# Editing a minibinder against a glyoxalase-family protein

The target is a glyoxalase/bleomycin resistance protein/dioxygenase from Pseudomonadota.

Target sequence: MQEQHAQTAGADHIGLTVGDLEQSRRFFVECLGWQVIGGVPAYPAVFVSDGTVGLSLWEVDKSATPVAFDRRKNIGLHHLALKVPDASTLQSVYARVSTWPGVQTEFAPEPVAAGGSRMHCMVREPGGTRLEFVCTLTD

Starting binder: SRKRELARRLVDRMIAKLKADGDFSFEAFSKLYVKYKAEFGLDQEVIDYIVEMLQNEMMSDFRRNPGNSPFFKAAALEQQ

Predicted structure:
């Protein structure tokens, strides 16, 4: 019997339905420095990337009242964690993100665990999704 | 399925048209998408397949040739 290994190699892309497509596009592009890599404006949809992972942004159906993001009540995404390369980048990302229009900070940069090697912070981006930024500390 | 097959055929046709015109701008995509939606009376399920297939085309193109792909160059201009 052949040994079982993981058959996947990370996320290629993630799709998010957001309440305001332009607001979310500006957050990822202008605040986080991501690139627009495609889209279908008439749909509408916008596709962005940080060079490693793709994110497709889809505007919620406005013909009905949308159901807001809720990590406790809605089956689906609890949060999305994005890597940053080091603690300096984590601090600078947090400084930009925490003052961006429509962003709500859940917590500022702190250790994941006491004495541990990882730091993180958590926000709600303007489209309503919980985003975590995380880095691993090096000696 | 028959709806996915129709979506695939229309996506291939759209891509061929954009290549022939040499215009991969989001505006050109949008106009062609609107034209095909109206011309063929597409239901929402076929429309959704089309856009998902276009997403895959654009993301694959970006990963293969970042900065040199027709879609990436058009997307970079649209950021302005």
């Amino acid at each position: 019997m052949q040994e079982q290994h993981a058959q996947t190699a990370g996320a290629d892309h993630i799709g998010l339905t957001v309440g305001d497509l332009e607001q979310s596009r500006r957050f990822f592009v202008e605040c986080l420095g991501w690139q627009v890599i495609g889209g279908v404006p008439a749909y509408p949809a916008v596709f962005v990337s940080d060079g490693t992972v793709g994110l497709s942004l889809w505007e919620v159906d406005k013909s009905a009242t949308p159901v807001a993001f809720d990590r406790r009540k809605n089956i689906g995404l609890h949060h999305l964690a994005l890597k940053v390369p080091d603690a300096s980048t984590l601090q600078s990302v947090y400084a930009r993100v925490s003052t961006w229009p429509g962003v709500q900070t859940e917590f500022a940069p702190e250790p994941v665990a006491a004495g541990g090697s990882r730091m993180h912070c958590m926000v709600r981006e303007p489209g309503g999704t919980r985003l975590e930024f995380v880095c691993t500390l090096t000696d | 399925s028959r709806k996915r097959e129709l979506a695939r055929r229309l996506v291939d046709r759209m891509i061929a048209k954009l290549k022939a015109d040499g215009d991969f701008s989001f505006e050109a995509f949008s106009k062609l998408y609107v034209k095909y939606k109206a011309e063929f009376g597409l239901d929402q399920e076929v429309i959704d397949y089309i856009v998902e297939m276009l997403q895959n085309e654009m993301m694959s193109d970006f990963r293969r040739n970042p900065g040199n792909s027709p879609f990436f160059k058009a997307a970079a201009l649209e950021q302005q």

Every structure and binding effect here comes from computation rather than measurement.

## Round 1: D48T

Asp48, in the binder's third helix, hydrogen-bonds to target Tyr43. Is the predicted effect of D48T on affinity positive, negative or null?

Result: Negative. The variant cannot be placed reliably on the target. Threonine may be a poor substitute for the carboxylate as a partner for tyrosine.

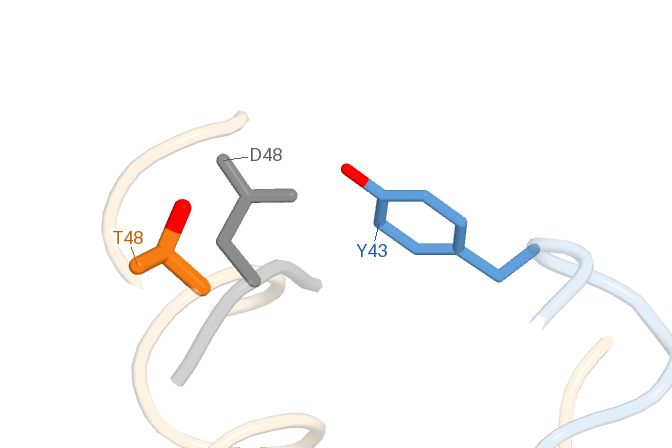
D48T beside target Tyr43, with the old side chain gray, the new one orange and the target blue. These views use one predicted model apiece and draw its polar contacts as dashes; the text goes by what most predictions agree on, which may be fewer bonds.

## Round 2: M58N

On the same helix, binder Met58 lies against target Gly38, Gly39 and Phe47. After M58N, is the binder expected to attach better?

Result: No, far less well. No dependable bound structure emerges. Glycines and an aromatic ring probably favor a greasy side chain over a short, polar amide.

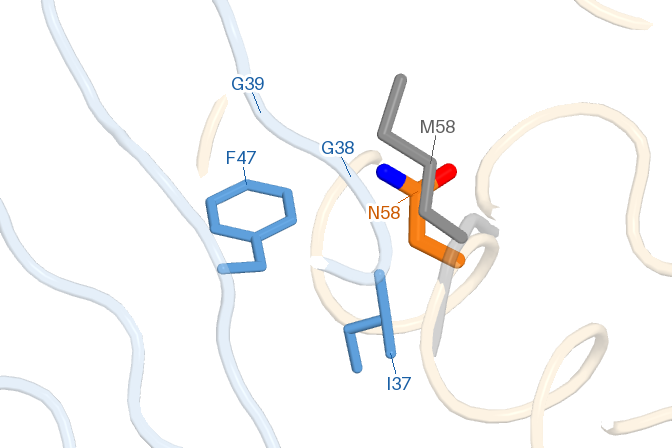
M58N near target Gly38, Gly39 and Phe47.

## Round 3: D48L

Leucine now replaces binder Asp48, the partner of target Tyr43. Does the D48L variant lose predicted affinity?

Result: Yes, affinity is lost. Its placement is uncertain, but leucine's side chain cannot hydrogen-bond, which again suggests that aspartate's bond matters.

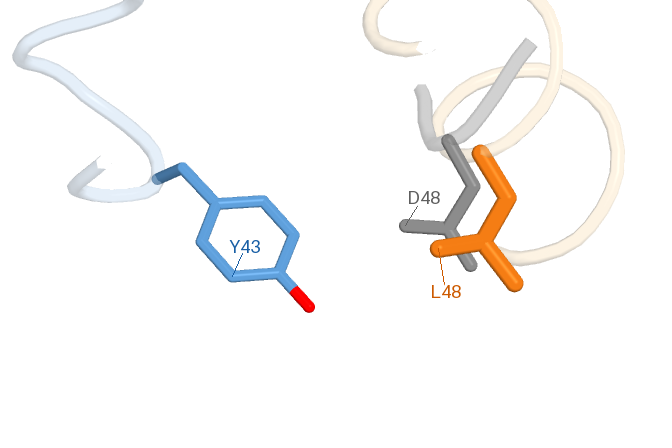
D48L beside target Tyr43.

## Round 4: F62K

Binder Phe62, in helix 3, rests on target Ile37, Ser49 and Gly51. Is F62K predicted to outperform the template, the best design so far?

Result: No, they perform alike. Lysine only grazes Ile37, and binder Arg63 loses its hydrogen bond to the backbone of target Thr52. A long, helix-friendly side chain may be enough here.

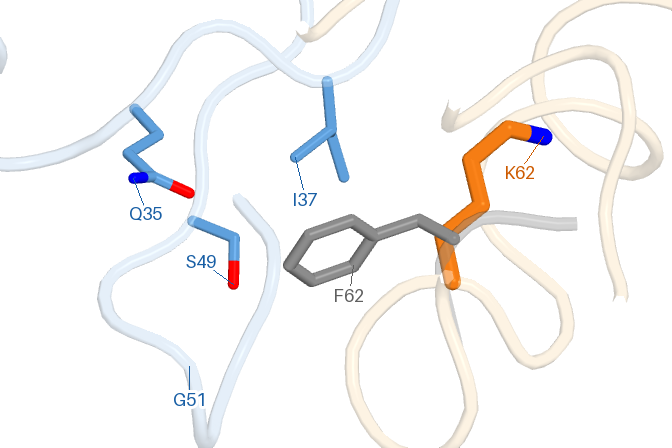
F62K near target Ile37, Ser49 and Gly51.

## Round 5: Q55Y

Binder Gln55, in helix 3, contacts target Phe47 and Ser56, hydrogen-bonding to the serine. What happens to modelled binding with Q55Y?

Result: It probably deteriorates. The model settles on no clear arrangement. A bulky ring may be unable to reproduce glutamine's bond in this space.

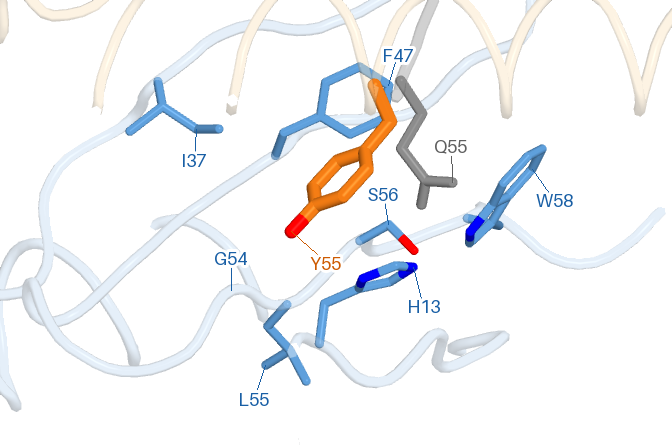
Q55Y among target His13, Phe47, Ser56 and Trp58.

## Round 6: A75S

Ala75, in the binder's fourth helix, sits against target Val36 and Ile37. How does A75S affect the computed bound state?

Result: It is essentially unaltered. Serine keeps only a faint contact with Val36, so alanine's packing seems to contribute little.

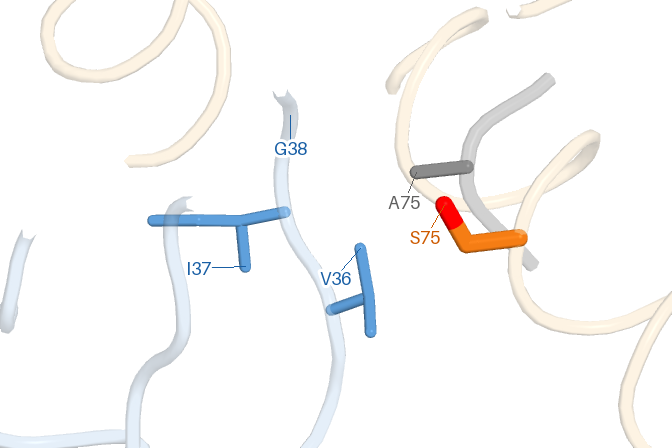
A75S beside target Val36 and Ile37.

## Round 7: F72L

Binder Phe72, also in helix 4, covers target Gln35 and Ile37. Is the predicted effect of F72L positive, negative or null?

Result: About null. Leucine gives up Gln35 but keeps Ile37, suggesting that a smaller hydrophobic group suffices.

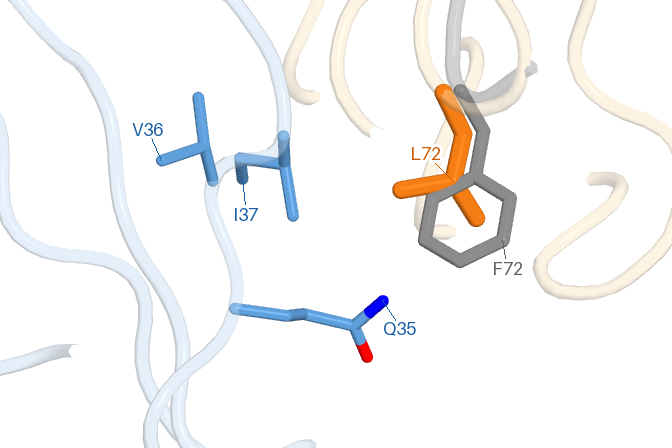
F72L near target Gln35 and Ile37.

## Round 8: Q79S

Near the end of helix 4, binder Gln79 leans on target Val36. After Q79S, should the binder be expected to attach better?

Result: No, about as before. Serine makes no lasting contact with the target, so this position appears dispensable.

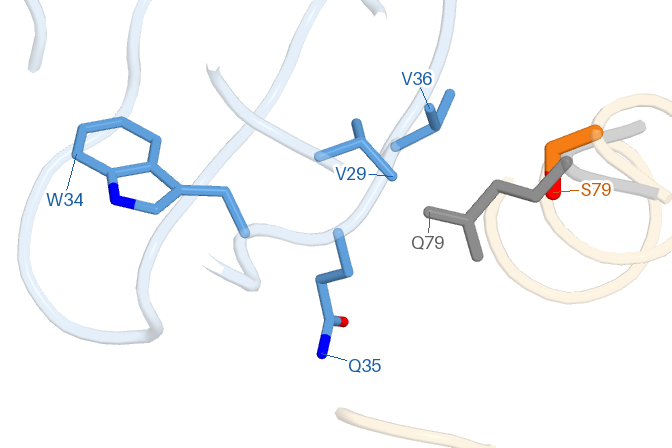
Q79S near target Val29 and Val36.

## Round 9: Q79M

Methionine offers a nonpolar alternative to binder Gln79 beside target Val36. Does Q79M lose predicted affinity?

Result: No, affinity is preserved. Methionine keeps Val36 and reaches target Arg25, but packing at this edge apparently counts for little.

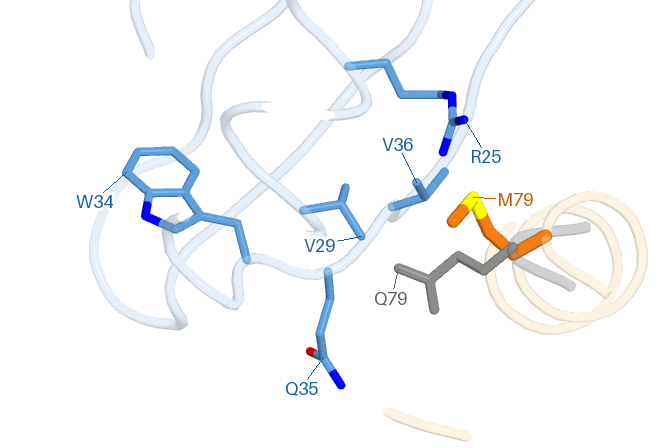
Q79M near target Arg25 and Val36.

## Round 10: Q55M

Binder Gln55, which touches target Phe47 and bonds to Ser56, becomes the similarly sized methionine. Does Q55M outperform the template in modelled binding?

Result: No, it underperforms. Methionine contacts target Gly39, Ala45, Val46, Phe47 and Trp58, but the Ser56 bond disappears. Binder Met58 also loses target Phe47, and binder Met59 loses target Gly54. The wider packing probably cannot repay those losses.

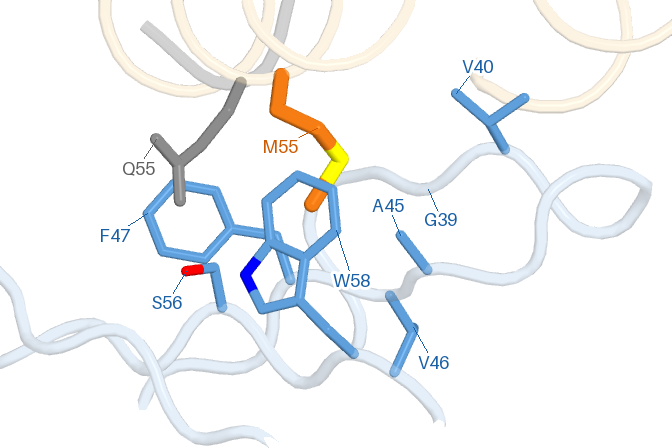
Q55M among target Ala45, Phe47, Ser56 and Trp58.

## Round 11: F26S

Phe26, in the binder's second helix, presses on target Val36, Gly38 and Pro41. What happens to predicted binding with F26S?

Result: It probably improves, and F26S joins the template. Serine merely brushes Pro41, so the contacts do not explain the gain. Perhaps the ring crowds this stretch of the target.

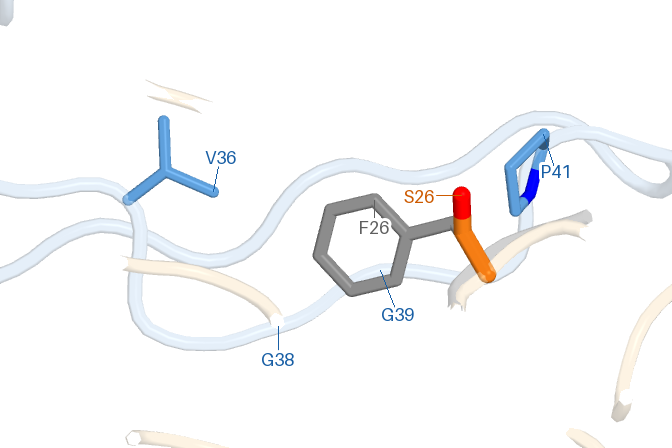
F26S near target Val36, Gly38 and Pro41.

## Round 12: Q55M

In the new template, binder Gln55 still touches target Phe47 and bonds to Ser56. How does Q55M affect the computed bound state now?

Result: It is destabilised. Methionine makes its earlier contacts plus target Val40, again without the Ser56 bond. The same neighbouring contacts vanish, and binder Phe62 loses target Ser49. Glutamine's bond may help hold helix 3 in position.

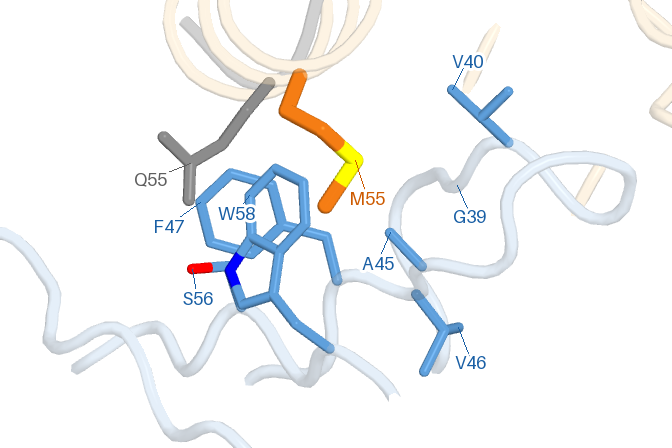
Q55M among target Val40, Phe47, Ser56 and Trp58.

## Round 13: S30L

Binder Ser30, in helix 2, lightly touches target loop residues Pro41 and Ala42. Is the predicted effect of S30L positive, negative or null?

Result: Negative. Leucine only skims Ala42, although binder Met59 gains target Ser56. A larger, nonpolar side chain may fit poorly beside this loop.

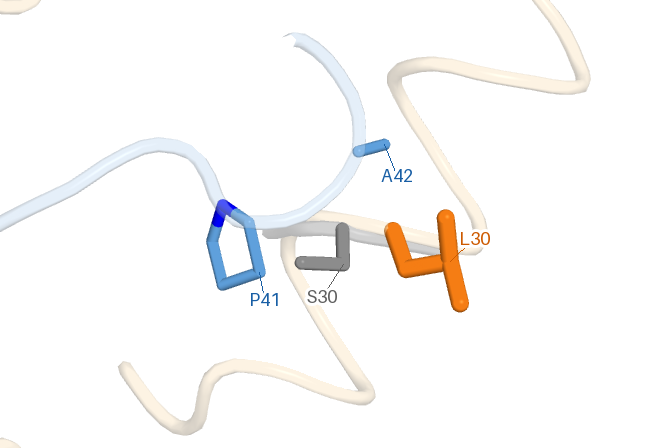
S30L beside target Pro41 and Ala42.

## Round 14: F71L

Binder Phe71, in helix 4, makes only glancing contact with target Ile37. After F71L, is the binder expected to attach better?

Result: No, less well. Leucine has no stable target contact, while binder Phe72 loses target Gln35 and binder Ala75 loses target Ile37. The ring may act indirectly by positioning its helix.

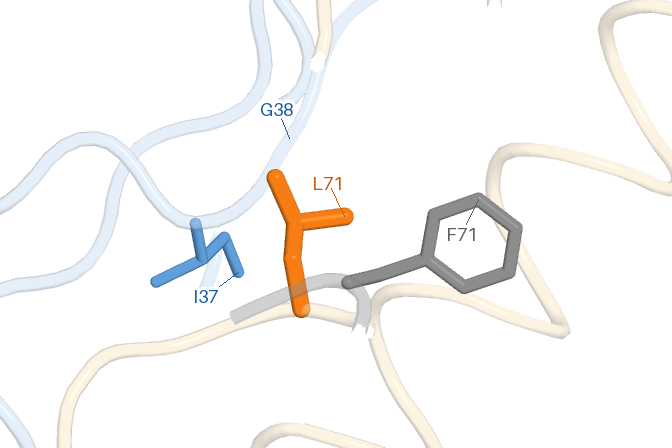
F71L near target Ile37 and Gly38.

## Round 15: F62V

In this template, binder Phe62 rests on target Ile37 and Ser49. Does F62V lose predicted affinity?

Result: Yes, a great deal. Valine keeps only Ile37. Elsewhere, binder Gln55 gains a hydrogen bond to target His13 and contact with Trp58, and binder Met59 gains target Ser56. Since lysine is tolerated in the earlier template, lost contacts hardly explain this; valine's short, branched shape may disturb the helix.

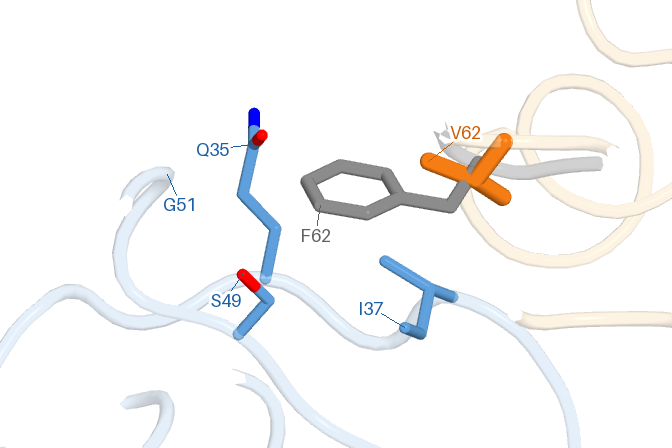
F62V near target Ile37 and Ser49.

## Round 16: S30F

An aromatic ring replaces binder Ser30, at the fringe of target Pro41 and Ala42. Is S30F predicted to outperform the template?

Result: No, it underperforms. The ring settles on Ala42, binder Met59 gains target Ser56, and binder Gln79 hydrogen-bonds to target Arg25. However, binder Tyr33 loses target Val40, and binder Ala75 loses target Ile37. As with leucine, bulk here may shift how the binder sits.

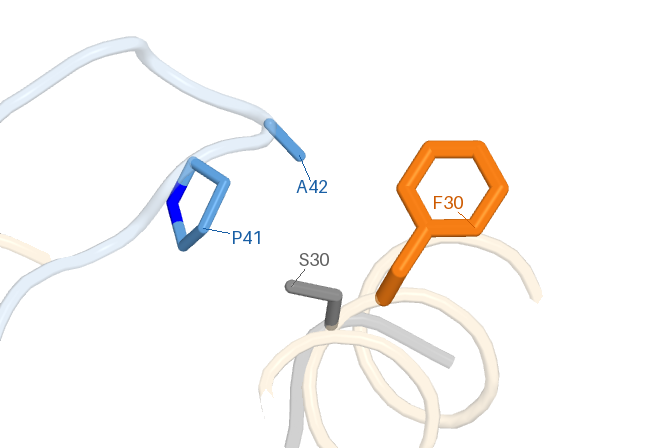
S30F beside target Pro41 and Ala42.

## Round 17: M58L

Binder Met58 spans target Gly38, Gly39 and Phe47. What happens to modelled binding with M58L?

Result: It probably stays level, and the template keeps methionine. Leucine retains Gly38 and Phe47. Binder Ser26 gains target Gly39, binder Ser30 engages target Pro41 and bonds to the Ala42 backbone, and binder Leu54 loses target Val40. Set beside asparagine, this suggests that hydrophobicity matters more than exact shape.

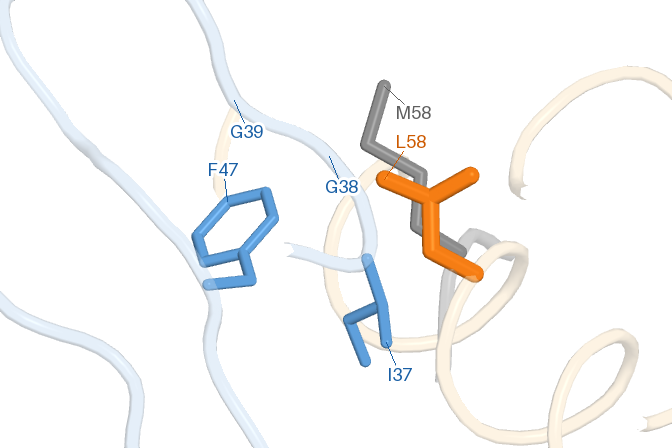
M58L near target Gly38, Gly39 and Phe47.

## Round 18: M59F

Binder Met59, in helix 3, nestles among target His13, Ile37, Phe47 and Gly54. How does M59F affect the computed bound state?

Result: It is stabilised, and M59F joins the template. Phenylalanine keeps those partners and adds target Leu55. A broad, rigid ring probably fills this patch of strands more fully.

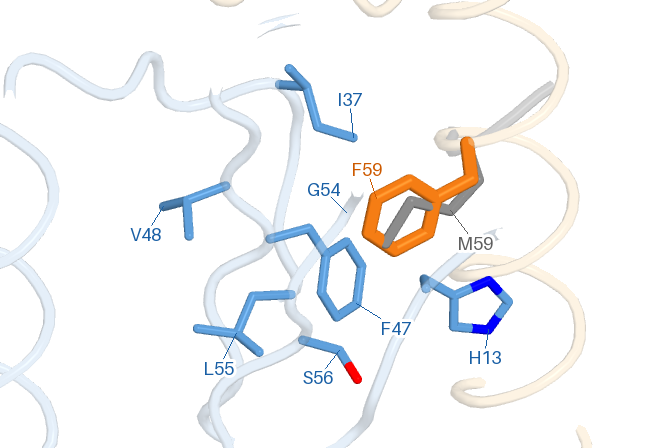
M59F among target His13, Ile37, Phe47, Gly54 and Leu55.

## Round 19: F29V

Binder Phe29, in helix 2, lies against target Val40. Is the predicted effect of F29V positive, negative or null?

Result: Positive, and F29V is kept. Valine only grazes target Gly39 and Val40, but binder Ser26 now rests on target Pro41, binder Ser30 hydrogen-bonds to the backbone of target Ala42, and binder Tyr33 gains target Tyr43. Less bulk may let helix 2 settle against the loop.

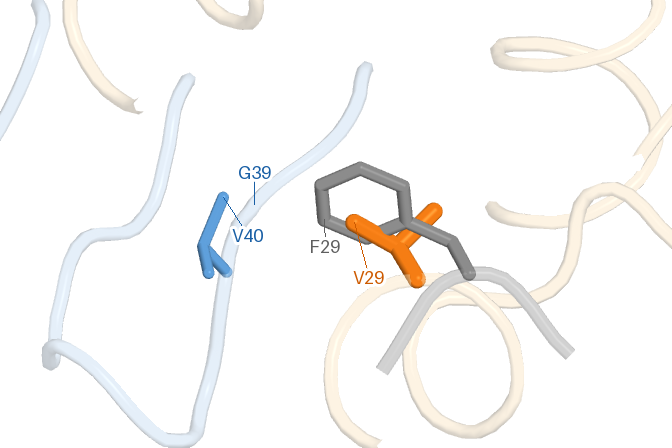
F29V beside target Gly39 and Val40.

## What this target wants

The best design carries F26S+F29V+M59F and is predicted to bind far better than the start.

Final binder: SRKRELARRLVDRMIAKLKADGDFSSEAVSKLYVKYKAEFGLDQEVIDYIVEMLQNEMFSDFRRNPGNSPFFKAAALEQQ

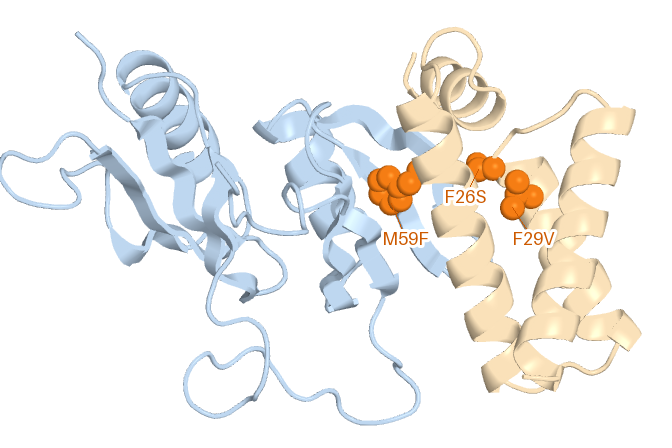
The final complex, with the target pale blue, the binder pale orange and the changed side chains as orange spheres.

The predictions favor an interface built on binder helix 3. Against the target strands around Ile37 and Phe47, they prefer a binder with methionine or leucine at 58, phenylalanine at 59, and a large residue such as phenylalanine at 62. They also favor keeping the hydrogen bonds from binder Asp48 to target Tyr43 and from binder Gln55 to target Ser56. Binder Tyr33, Ile47, Val51 and Leu54 add packing, and Arg63 forms a salt bridge with target Asp12, though no edit tests these.

On binder helix 2, the predictions favor small residues: serine at 26 and 30, and valine at 29. Helix 4 tolerates the edits tried at 72, 75 and 79, but does better with Phe71 intact. The changes to avoid are bulk at 30, a short polar residue at 58, valine at 62, and trading the hydrogen bonds at 48 or 55 for more hydrophobic surface.